Researcher: What is the target, and where does the binder sit?

Modeller: It is a bacterial S-adenosylmethionine tRNA ribosyltransferase, possibly just one domain. An antibody Fv is modelled against a site spanning helices, strands and loops, including the end of the chain. All structures and substitution effects here are inferred from predictions, not measured.

Researcher: Here is the target sequence: MAESIRRLATQRGAEKSICPSEVARELGGESWRGLMRPVRDTAMELARQGEIEVLRKGKPVEPGEVRGVIRLRIAAR

And the starting Fv: VH: QVQLVQSGAEVKKPGASVKVSCKAFGYTSDSQFIHWVRQAPGQGLEWVGWIKPYSGRANYAQKFQGRVTMTRDTSISTAYMELSRLRSDDTAVYYCARAVSDSPDKVIWGQGTMVTVSS VL: DIQMTQSPSSVSASVGDRVTIACRASESIILALNWYQQRPGKAPQLLIYAASKLGSGVPSRFSGSGSGTDFTLTINSLQPEDFATYYCQQTYGATDTFGGGTKLEIK

This is the structural model for those sequences.
Amino acid sequence: MAESIRRLATQRGAEKSICPSEVARELGGESWRGLMRPVRDTAMELARQGEIEVLRKGKPVEPGEVRGVIRLRIAAR
Amino acid sequence: QVQLVQSGAEVKKPGASVKVSCKAFGYTSDSQFIHWVRQAPGQGLEWVGWIKPYSGRANYAQKFQGRVTMTRDTSISTAYMELSRLRSDDTAVYYCARAVSDSPDKVIWGQGTMVTVSS
Amino acid sequence: DIQMTQSPSSVSASVGDRVTIACRASESIILALNWYQQRPGKAPQLLIYAASKLGSGVPSRFSGSGSGTDFTLTINSLQPEDFATYYCQQTYGATDTFGGGTKLEIK
């Protein structure tokens, strides 16, 4: 799961972002909705490690119990 | 208009520690990474680690794990790299560099700090 | 940490030449590859990010290509200011790694 997040975010580039559902759909196909919470949790851990950023309304936010729509972006290094 | 100004050159004995500072001047983004990269005389670039100034979270190259500590003081826009148990092969120029997530086309480098470890 | 193998270690070339430099990663890094230029006595400068995108203010004679494990920096129509050392850098995962460098010398 972490590898899929890293790969998709890297492919999209640091100037854009992905939706967590893109990761869920890649891993779960038609059964993707059940993967949304695991994807969000994994994304928060990757953000704590500095590998990605979690975005709310286009702005980076602290990883944690973030409510609402988020997007994910590769951390430019 | 961002500039990174590093502390001055240091001469250390084997077994000592060194702490290099990197102060940012000008506009800065909250989501920036500050990297530390070293270069031994006549050698290539070697990545030491990075720190996120906002959280204080850091990651280090495996080679430096247990010997390096990266910290920051956000009130004075300054990052620090401390390297302990110095050896002669730690002699290098130590650079800080700033990567910005919302401007991935730009990386800003400090002037470098020469650290000489001699017996 | 991901290993980066850079080749050749040095190249001798003339103004106007086309030069290529190769970089190989020990595992897939997708597009997470930067190229840096370092002139003698200076800090490195970003040339290419995300394998193929030009850094700010970088002349269009520089280009990058590749994905996965194999990457190339190309300099078309070499200029006097291009004689420097070039490094690739992977930025995939939690740590970064530089290649060993390629010194570009005037013939």
């Amino acid at each position: 799961m972490a590898e899929s997040i890293r790969r998709l975010a890297t492919q999209r580039g640091a100037e854009k972002s992905i939706c967590p559902s893109e990761v869920a759909r890649e891993l779960g196909g038609e059964s993707w909705r059940g993967l949304m919470r695991p994807v969000r949790d994994t994304a928060m851990e990757l953000a704590r490690q500095g590998e990605i950023e979690v975005l709310r309304k286009g702005k980076p936010v602290e990883p944690g119990e973030v409510r609402g729509v988020i997007r994910l972006r590769i951390a430019a290094r | 208009q961002v500039q990174l100004v590093q502390s001055g050159a240091e001469v250390k004995k084997p077994g000592a520690s060194v702490k290099v500072s990197c102060k940012a001047f000008g506009y800065t983004s909250d989501s920036q990474f500050i990297h530390w990269v070293r270069q031994a005389p006549g050698q290539g670039l070697e990545w030491v680690g990075w720190i996120k100034p906002y959280s204080g979270r850091a990651n280090y190259a495996q080679k430096f794990q247990g010997r390096v500590t990266m910290t920051r003081d956000t009130s004075i826009s300054t990052a620090y790299m401390e390297l302990s148990r110095l050896r002669s092969d730690d002699t290098a120029v130590y650079y800080c560099a700033r990567a910005v997530s919302d401007s991935p086309d730009k990386v800003i480098w400090g002037q470098g700090t020469m650290v000489t470890v001699s017996s | 940490d991901i290993q980066m193998t850079q080749s050749p270690s040095s190249v001798s070339a003339s103004v106007g030449d086309r030069v290529t430099i190769a970089c190989r990663a020990s595992e897939s890094i997708i597009l997470a590859l930067n190229w840096y230029q370092q002139r003698p006595g200076k800090a490195p400068q970003l040339l290419i990010y995300a394998a193929s995108k030009l850094g700010s203010g970088v002349p269009s004679r520089f280009s990058g290509s590749g994905s996965g494990t194999d990457f190339t920096l190309t300099i078309n129509s070499l200029q006097p200011e291009d004689f420097a050392t070039y490094y690739c850098q992977q930025t995939y995962g939690a740590t970064d790694t530089f290649g060993g460098g390629t010194k570009l010398e005037i013939k």

Modeller: HC and LC mark the binder's heavy and light chains, each numbered sequentially. Every candidate is built on and compared with the reference, the best design so far.

Researcher: What happens with HC S31N in CDR-H1 and HC A99F in CDR-H3?

Modeller: That candidate is predicted to bind worse. HC S31 has no consistent partner in the starting design, and HC A99 grazes target R77. Phenylalanine might crowd that arginine, but the candidate has no reliable pose to show it.

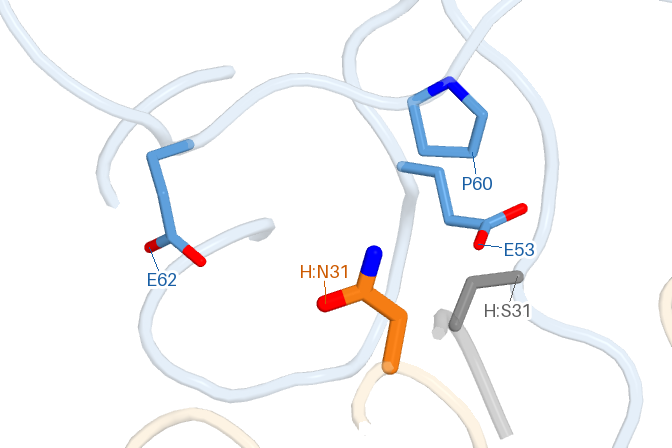
HC S31N overlaid on the reference pose, with the old side chain gray, the new one orange, and target E53, P60 and E62 blue. Throughout, dashed lines are the polar contacts of just the one model drawn; the text counts only contacts that most of the models share.

Researcher: And HC H35Q in CDR-H1 with LC Y92D in CDR-L3?

Modeller: The pair is expected to reduce affinity. In the reference, HC H35 brushes target R77, while LC Y92 hydrogen-bonds to target E3 and rests against E3 and R6. Aspartate could repel E3, though the new contacts are uncertain.

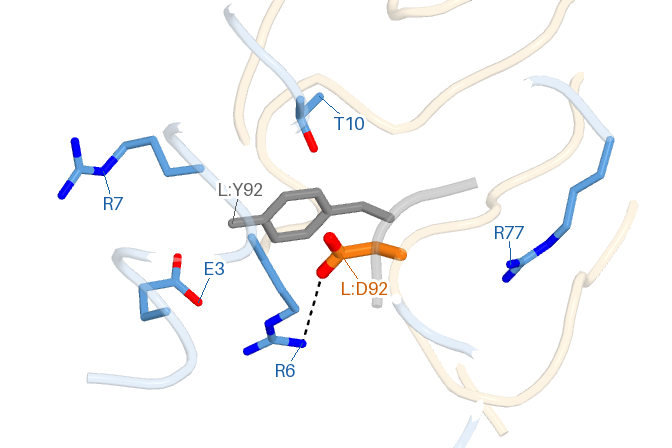
LC Y92D with target E3, R6, R7, T10 and R77.

Researcher: What about LC A32L in CDR-L1?

Modeller: It is predicted to bind better and becomes the reference. Alanine hardly reaches target T10, whereas leucine packs against both T10 and I74, probably filling spare room with nonpolar surface. Hydrogen bonds also appear from HC S101 to the backbone of target A76, and from the LC T95 backbone to target R77.

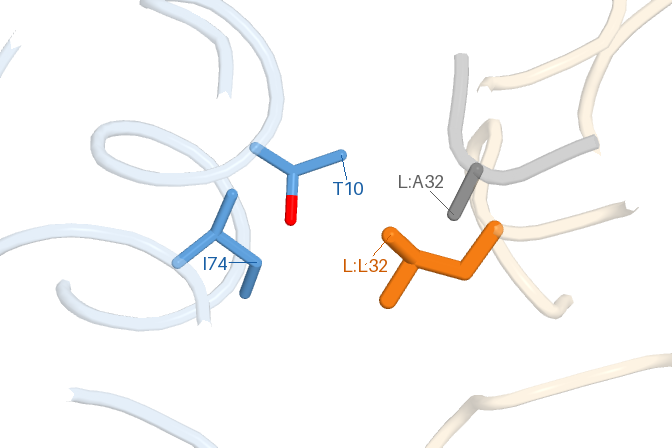
LC A32L with target T10 and I74.

Researcher: How do HC Q32D in CDR-H1 and HC V100N in CDR-H3 fare?

Modeller: They are expected to enhance affinity greatly, so both join the reference. The local contacts don't explain it: HC position 32 has no stable partner before or after, and HC position 100 still only skims target A76. The LC G93 backbone gains a hydrogen bond to target E51, but neither substitution can take the credit alone.

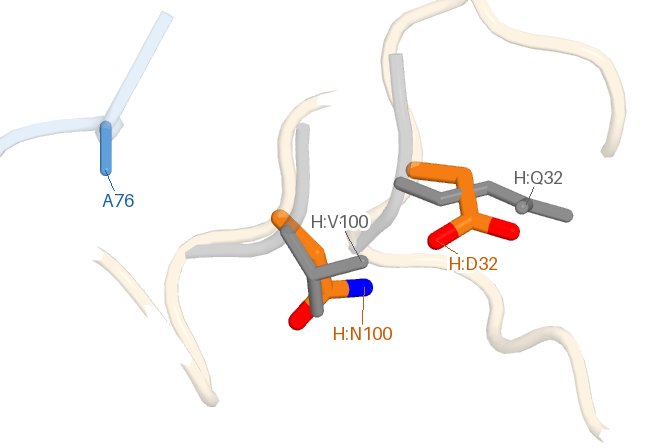
HC V100N and HC Q32D with target A76.

Researcher: Take HC S101K in CDR-H3 with LC T91W in CDR-L3.

Modeller: By the model, that candidate is far less likely to bind. HC S101 lies against target R73 and hydrogen-bonds to target E53 and the A76 backbone. LC T91 holds target R77 through packing and a backbone hydrogen bond. No dependable pose emerges, perhaps because these snug positions cannot take such bulk.

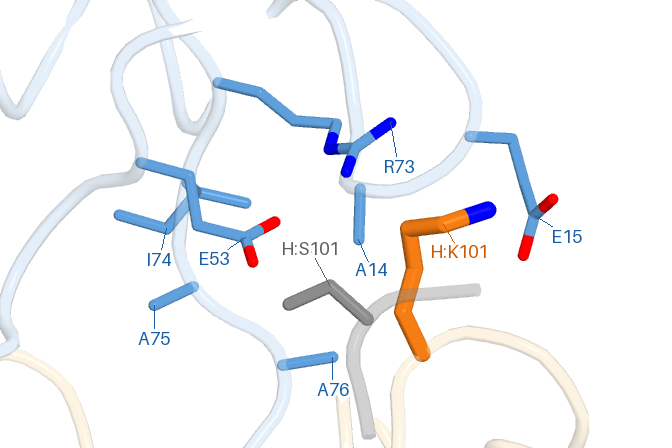
HC S101K with target E53, R73, A76 and nearby residues.

Researcher: What of HC S31K and HC F33W, both in CDR-H1?

Modeller: Together they are computed to be strongly unfavorable. HC S31 now hydrogen-bonds to target E53 in the reference, and lysine trades that for contact with target P60. Tryptophan keeps phenylalanine's partners, target G50, A75 and R77. Elsewhere, HC S55 and R57 gain hydrogen bonds while HC N59 and S101 lose theirs to the target backbone, suggesting a costly rearrangement.

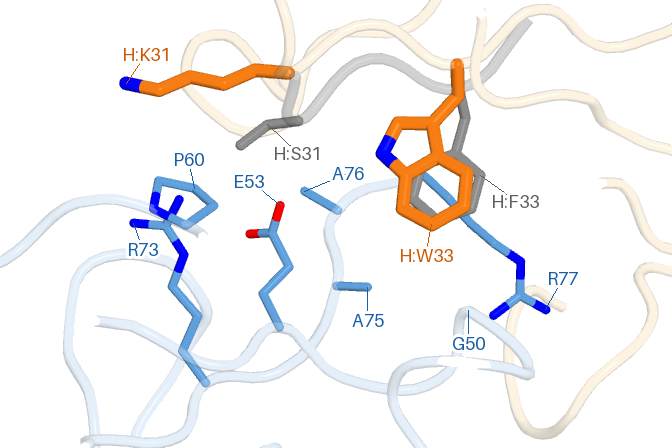
HC F33W and HC S31K with target G50, E53, P60, A75 and R77.

Researcher: And HC S31Y alone?

Modeller: It is predicted to bind worse. Tyrosine lies against target E53 and P60 but gives up serine's hydrogen bond to E53, and LC Y92 loses its bond to target E3. Added packing apparently cannot replace a short polar contact here.

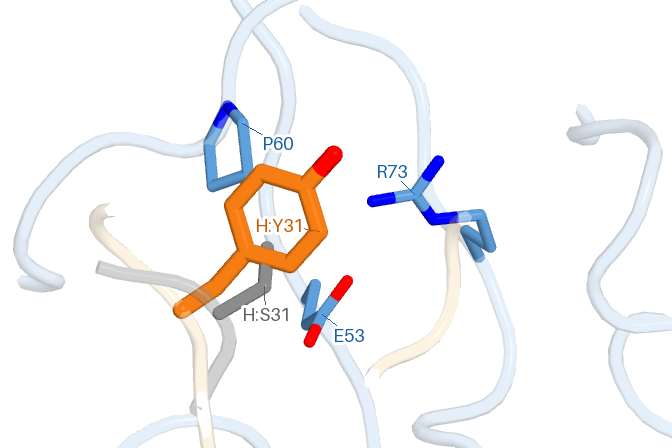
HC S31Y with target E53, P60 and R73.

Researcher: How about HC S55G in CDR-H2 and LC K53Y in CDR-L2?

Modeller: These are expected to reduce affinity sharply. HC S55 only brushes target E62, but LC K53 forms a salt bridge with target E15 that neutral tyrosine cannot make. That loss is a plausible cause, although the candidate cannot be placed reliably and glycine may also loosen its loop.

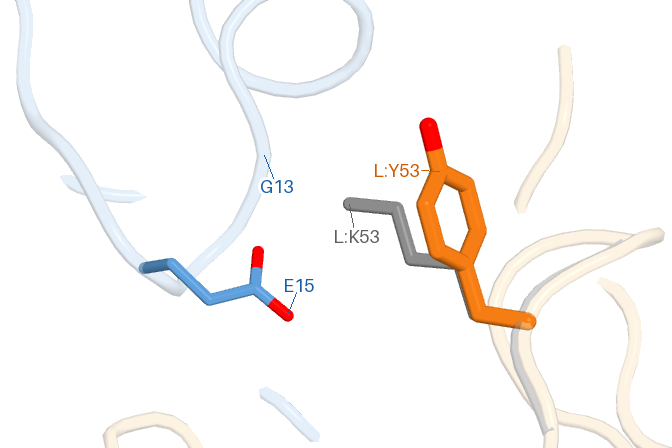
LC K53Y overlaid on the reference pose, with target G13 and E15.

Researcher: What do LC I30R and LC N34L do in CDR-L1?

Modeller: The candidate is predicted to bind much worse. LC I30 packs against target R6, R7 and T10. With arginine the pose changes, and the new side chain pairs with target E26 while sitting near the positive R7. LC position 34 loses its faint contact with target R77. Positive charge probably suits this arginine-bearing helix poorly at LC position 30.

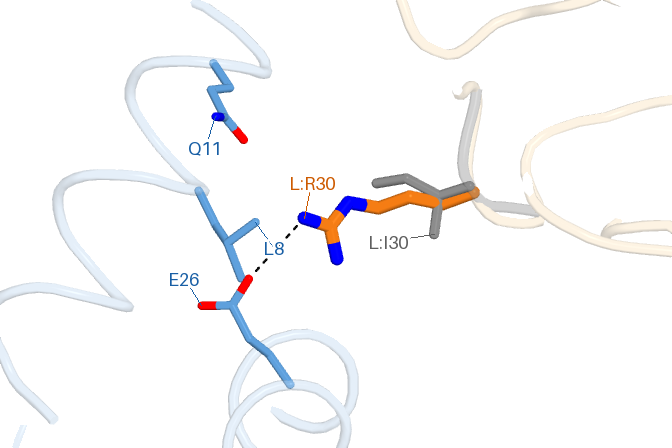
LC I30R, with the earlier binder overlaid on the candidate's pose, beside target L8, Q11 and E26.

Researcher: What about LC Y92D by itself?

Modeller: It is computed to be unfavorable. Tyrosine's contacts with target E3 and R6 give way to a salt bridge and backbone hydrogen bond with target R12, close to the negative E22. Packing is also lost between HC H35 and target R77, and between HC P104 and target E15. The new salt bridge seems to come with a shift that disturbs the wider interface.

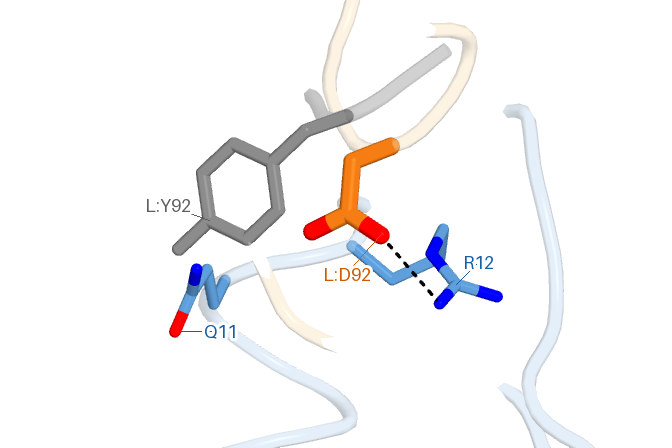
LC Y92D, with the earlier binder overlaid on the candidate's pose, beside target Q11 and R12.

Researcher: And HC S55D with HC R57Y, in CDR-H2?

Modeller: Binding is much less likely, by the model. HC position 55 still just grazes target E62. Tyrosine packs against target R48 and Q49 and removes the like-charge pairing of HC R57 with R48, but sacrifices its salt bridge to E62. Hydrogen bonds from HC N59 to target Q49 and LC G93 to target E51 also go. Those losses may outweigh the relief.

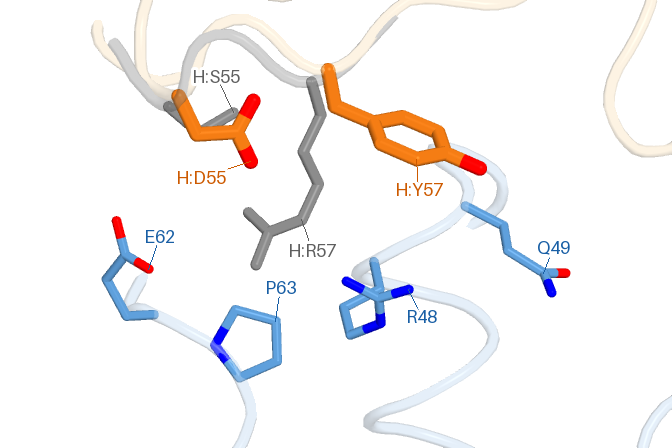
HC R57Y and HC S55D with target R48, Q49, E62 and P63.

Researcher: Consider HC N59M in CDR-H2 with LC Y92R.

Modeller: Predicted binding is essentially unchanged, so the reference stays. Methionine replaces a hydrogen bond to the target Q49 backbone with packing. Arginine turns the hydrogen bond to target E3 into a salt bridge, but lies against the similarly charged R6. HC R57 also gains contacts with target P63 and the R48 backbone. The gains and costs appear to cancel.

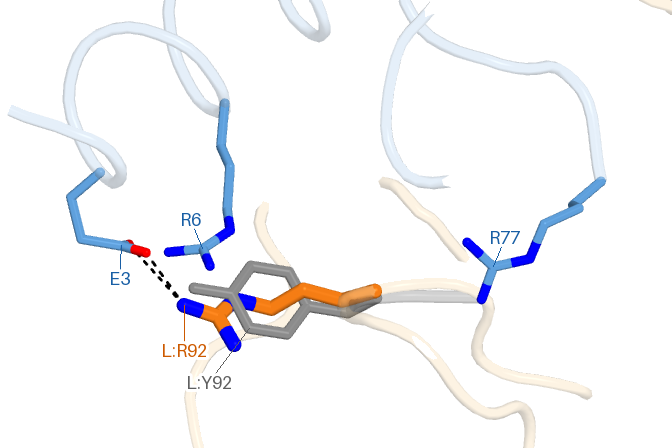
LC Y92R with target E3, R6 and R77.

Researcher: What comes of LC L31W in CDR-L1 and LC T91D?

Modeller: They are computed to be highly unfavorable. In the reference, LC L31 rests on target T10 and LC T91 on target R77. An aspartate near arginine might look attractive, but no trustworthy pose supports that pairing, and either substitution could be responsible.

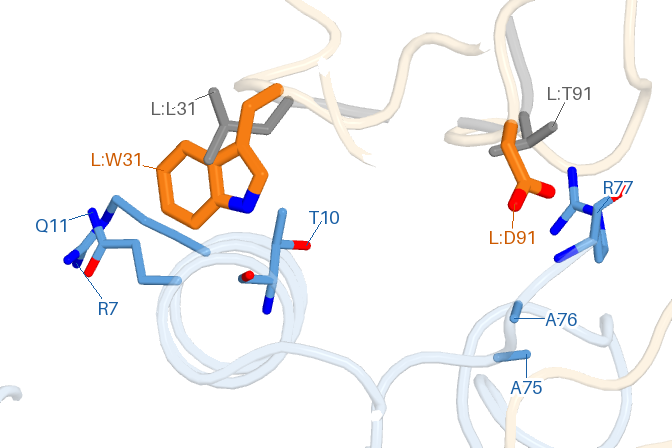
LC L31W and LC T91D overlaid on the reference pose, with target T10, R77 and nearby residues.

Researcher: And HC F33L with LC A94D in CDR-L3?

Modeller: A large reduction in affinity is expected. The HC F33 ring covers target G50, A75 and R77, while LC A94 lightly touches target Q49, E51 and R77. Leucine may cover less, and aspartate may repel E51, but the candidate's placement is too uncertain to tell.

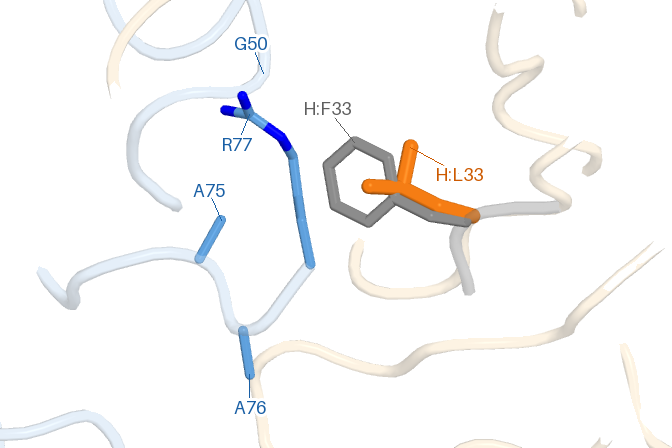
HC F33L overlaid on the reference pose, with target G50, A75, A76 and R77.

Researcher: How does HC S31R fare with the framework substitution LC Y49A?

Modeller: The pair is predicted to bind far worse. Arginine replaces serine's hydrogen bond to target E53 with a salt bridge and reaches P60, but approaches the positive target R73. HC S101 loses its bond to E53, and HC D102 its salt bridge to R73. Alanine also removes the LC Y49 hydrogen bond to target E15, so both changes could contribute.

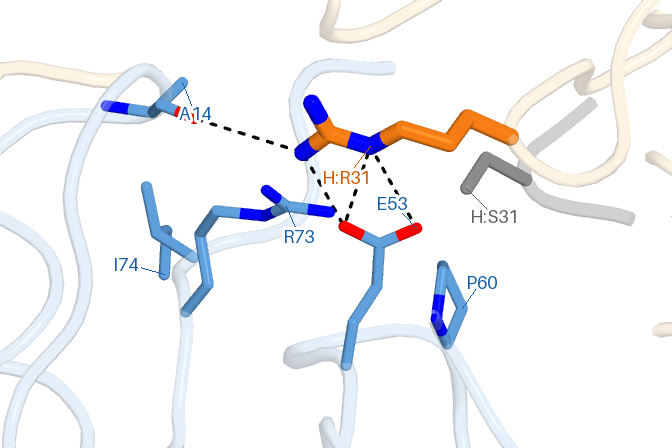
HC S31R with target E53, P60 and R73.

Researcher: What about HC A58T in CDR-H2 and LC T91G?

Modeller: The model makes this candidate less likely to bind. HC position 58 has no lasting target contact either way. Glycine keeps the backbone hydrogen bond to target R77 but loses threonine's packing, which suggests that the side chain matters too.

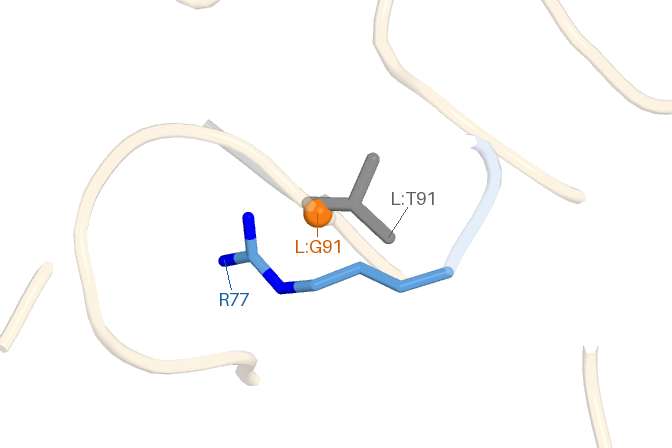
LC T91G with target R77.

Researcher: And LC I30L with LC Y92F?

Modeller: This pair is expected to enhance affinity, and both enter the reference. Leucine keeps contact with target R6 and T10 but leaves R7. Phenylalanine stays against R6 without tyrosine's hydrogen bond to target E3, so that bond looks dispensable. A better nonpolar fit is possible, but the contacts don't account for the gain.

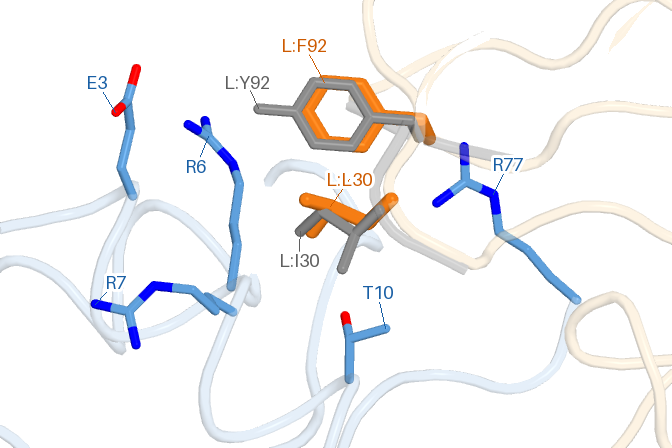
LC I30L and LC Y92F with target E3, R6, R7 and T10.

Researcher: What happens with HC S31F and HC H35K?

Modeller: They are computed to be unfavorable. HC S31 now hydrogen-bonds to target E53 and R73, and phenylalanine exchanges those bonds for packing against target E53, L55, K59 and P60. Lysine retains histidine's packing on target R77 and the bond to its backbone. The lost serine bonds may matter, as may lost contacts between HC R57 and target E62, and LC A94 and target Q49.

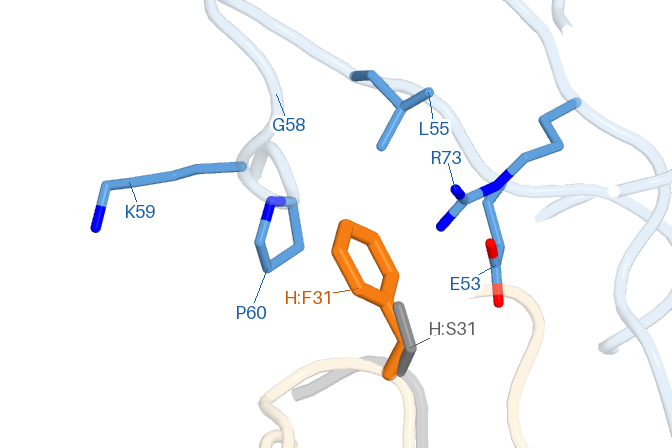
HC S31F with target E53, L55, K59, P60 and R73.

Researcher: Which candidate ranks highest overall?

Modeller: The one carrying HC Q32D and V100N with LC I30L, A32L and Y92F, which is predicted to bind far better than the start and has a confidently modelled interface. Its sequence is: VH: QVQLVQSGAEVKKPGASVKVSCKAFGYTSDSDFIHWVRQAPGQGLEWVGWIKPYSGRANYAQKFQGRVTMTRDTSISTAYMELSRLRSDDTAVYYCARANSDSPDKVIWGQGTMVTVSS VL: DIQMTQSPSSVSASVGDRVTIACRASESILLLLNWYQQRPGKAPQLLIYAASKLGSGVPSRFSGSGSGTDFTLTINSLQPEDFATYYCQQTFGATDTFGGGTKLEIK

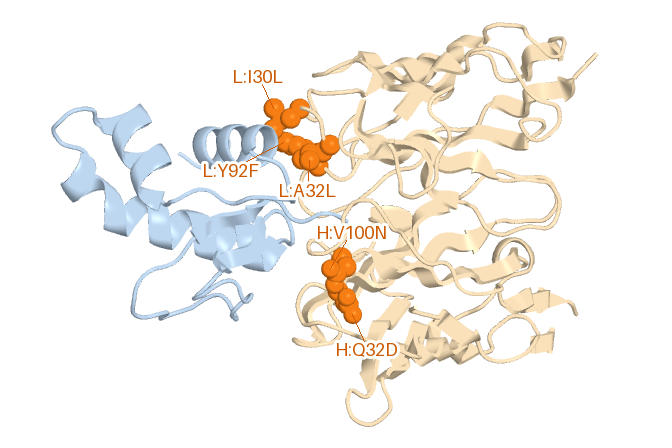
The final complex, with the target pale blue, the binder pale orange, and side chains that differ from the start as orange spheres.

Researcher: So what does this target want from a binder?

Modeller: The predictions favor enclosing target R77, with rings at HC F33, H35 and W50, a negative charge at LC D96, and backbone hydrogen bonds from LC T91, G93 and T95. Around target R6, T10 and I74, they favor nonpolar packing from leucines at LC 30 to 32 and a ring at LC 92. LC L32 is the only gain isolated by a single substitution, and HC D32 with N100 is favored for reasons the contacts leave open.

Target E53 and R73 appear to suit small hydrogen-bonding serines at HC 31 and 101, backed by salt bridges from HC K52 and D102 respectively. Target E15 pairs with LC Y49 and K53, and target E62 with HC R57.

The predictions argue against bulk at HC 31 and aspartate at LC 92. On evidence from paired substitutions only, they also discourage replacing LC T91 or HC F33, placing long positive side chains at HC 101 or LC 30, and removing the partners of target E15 and E62. A new salt bridge or extra packing is generally disfavored when it displaces the surrounding polar contacts.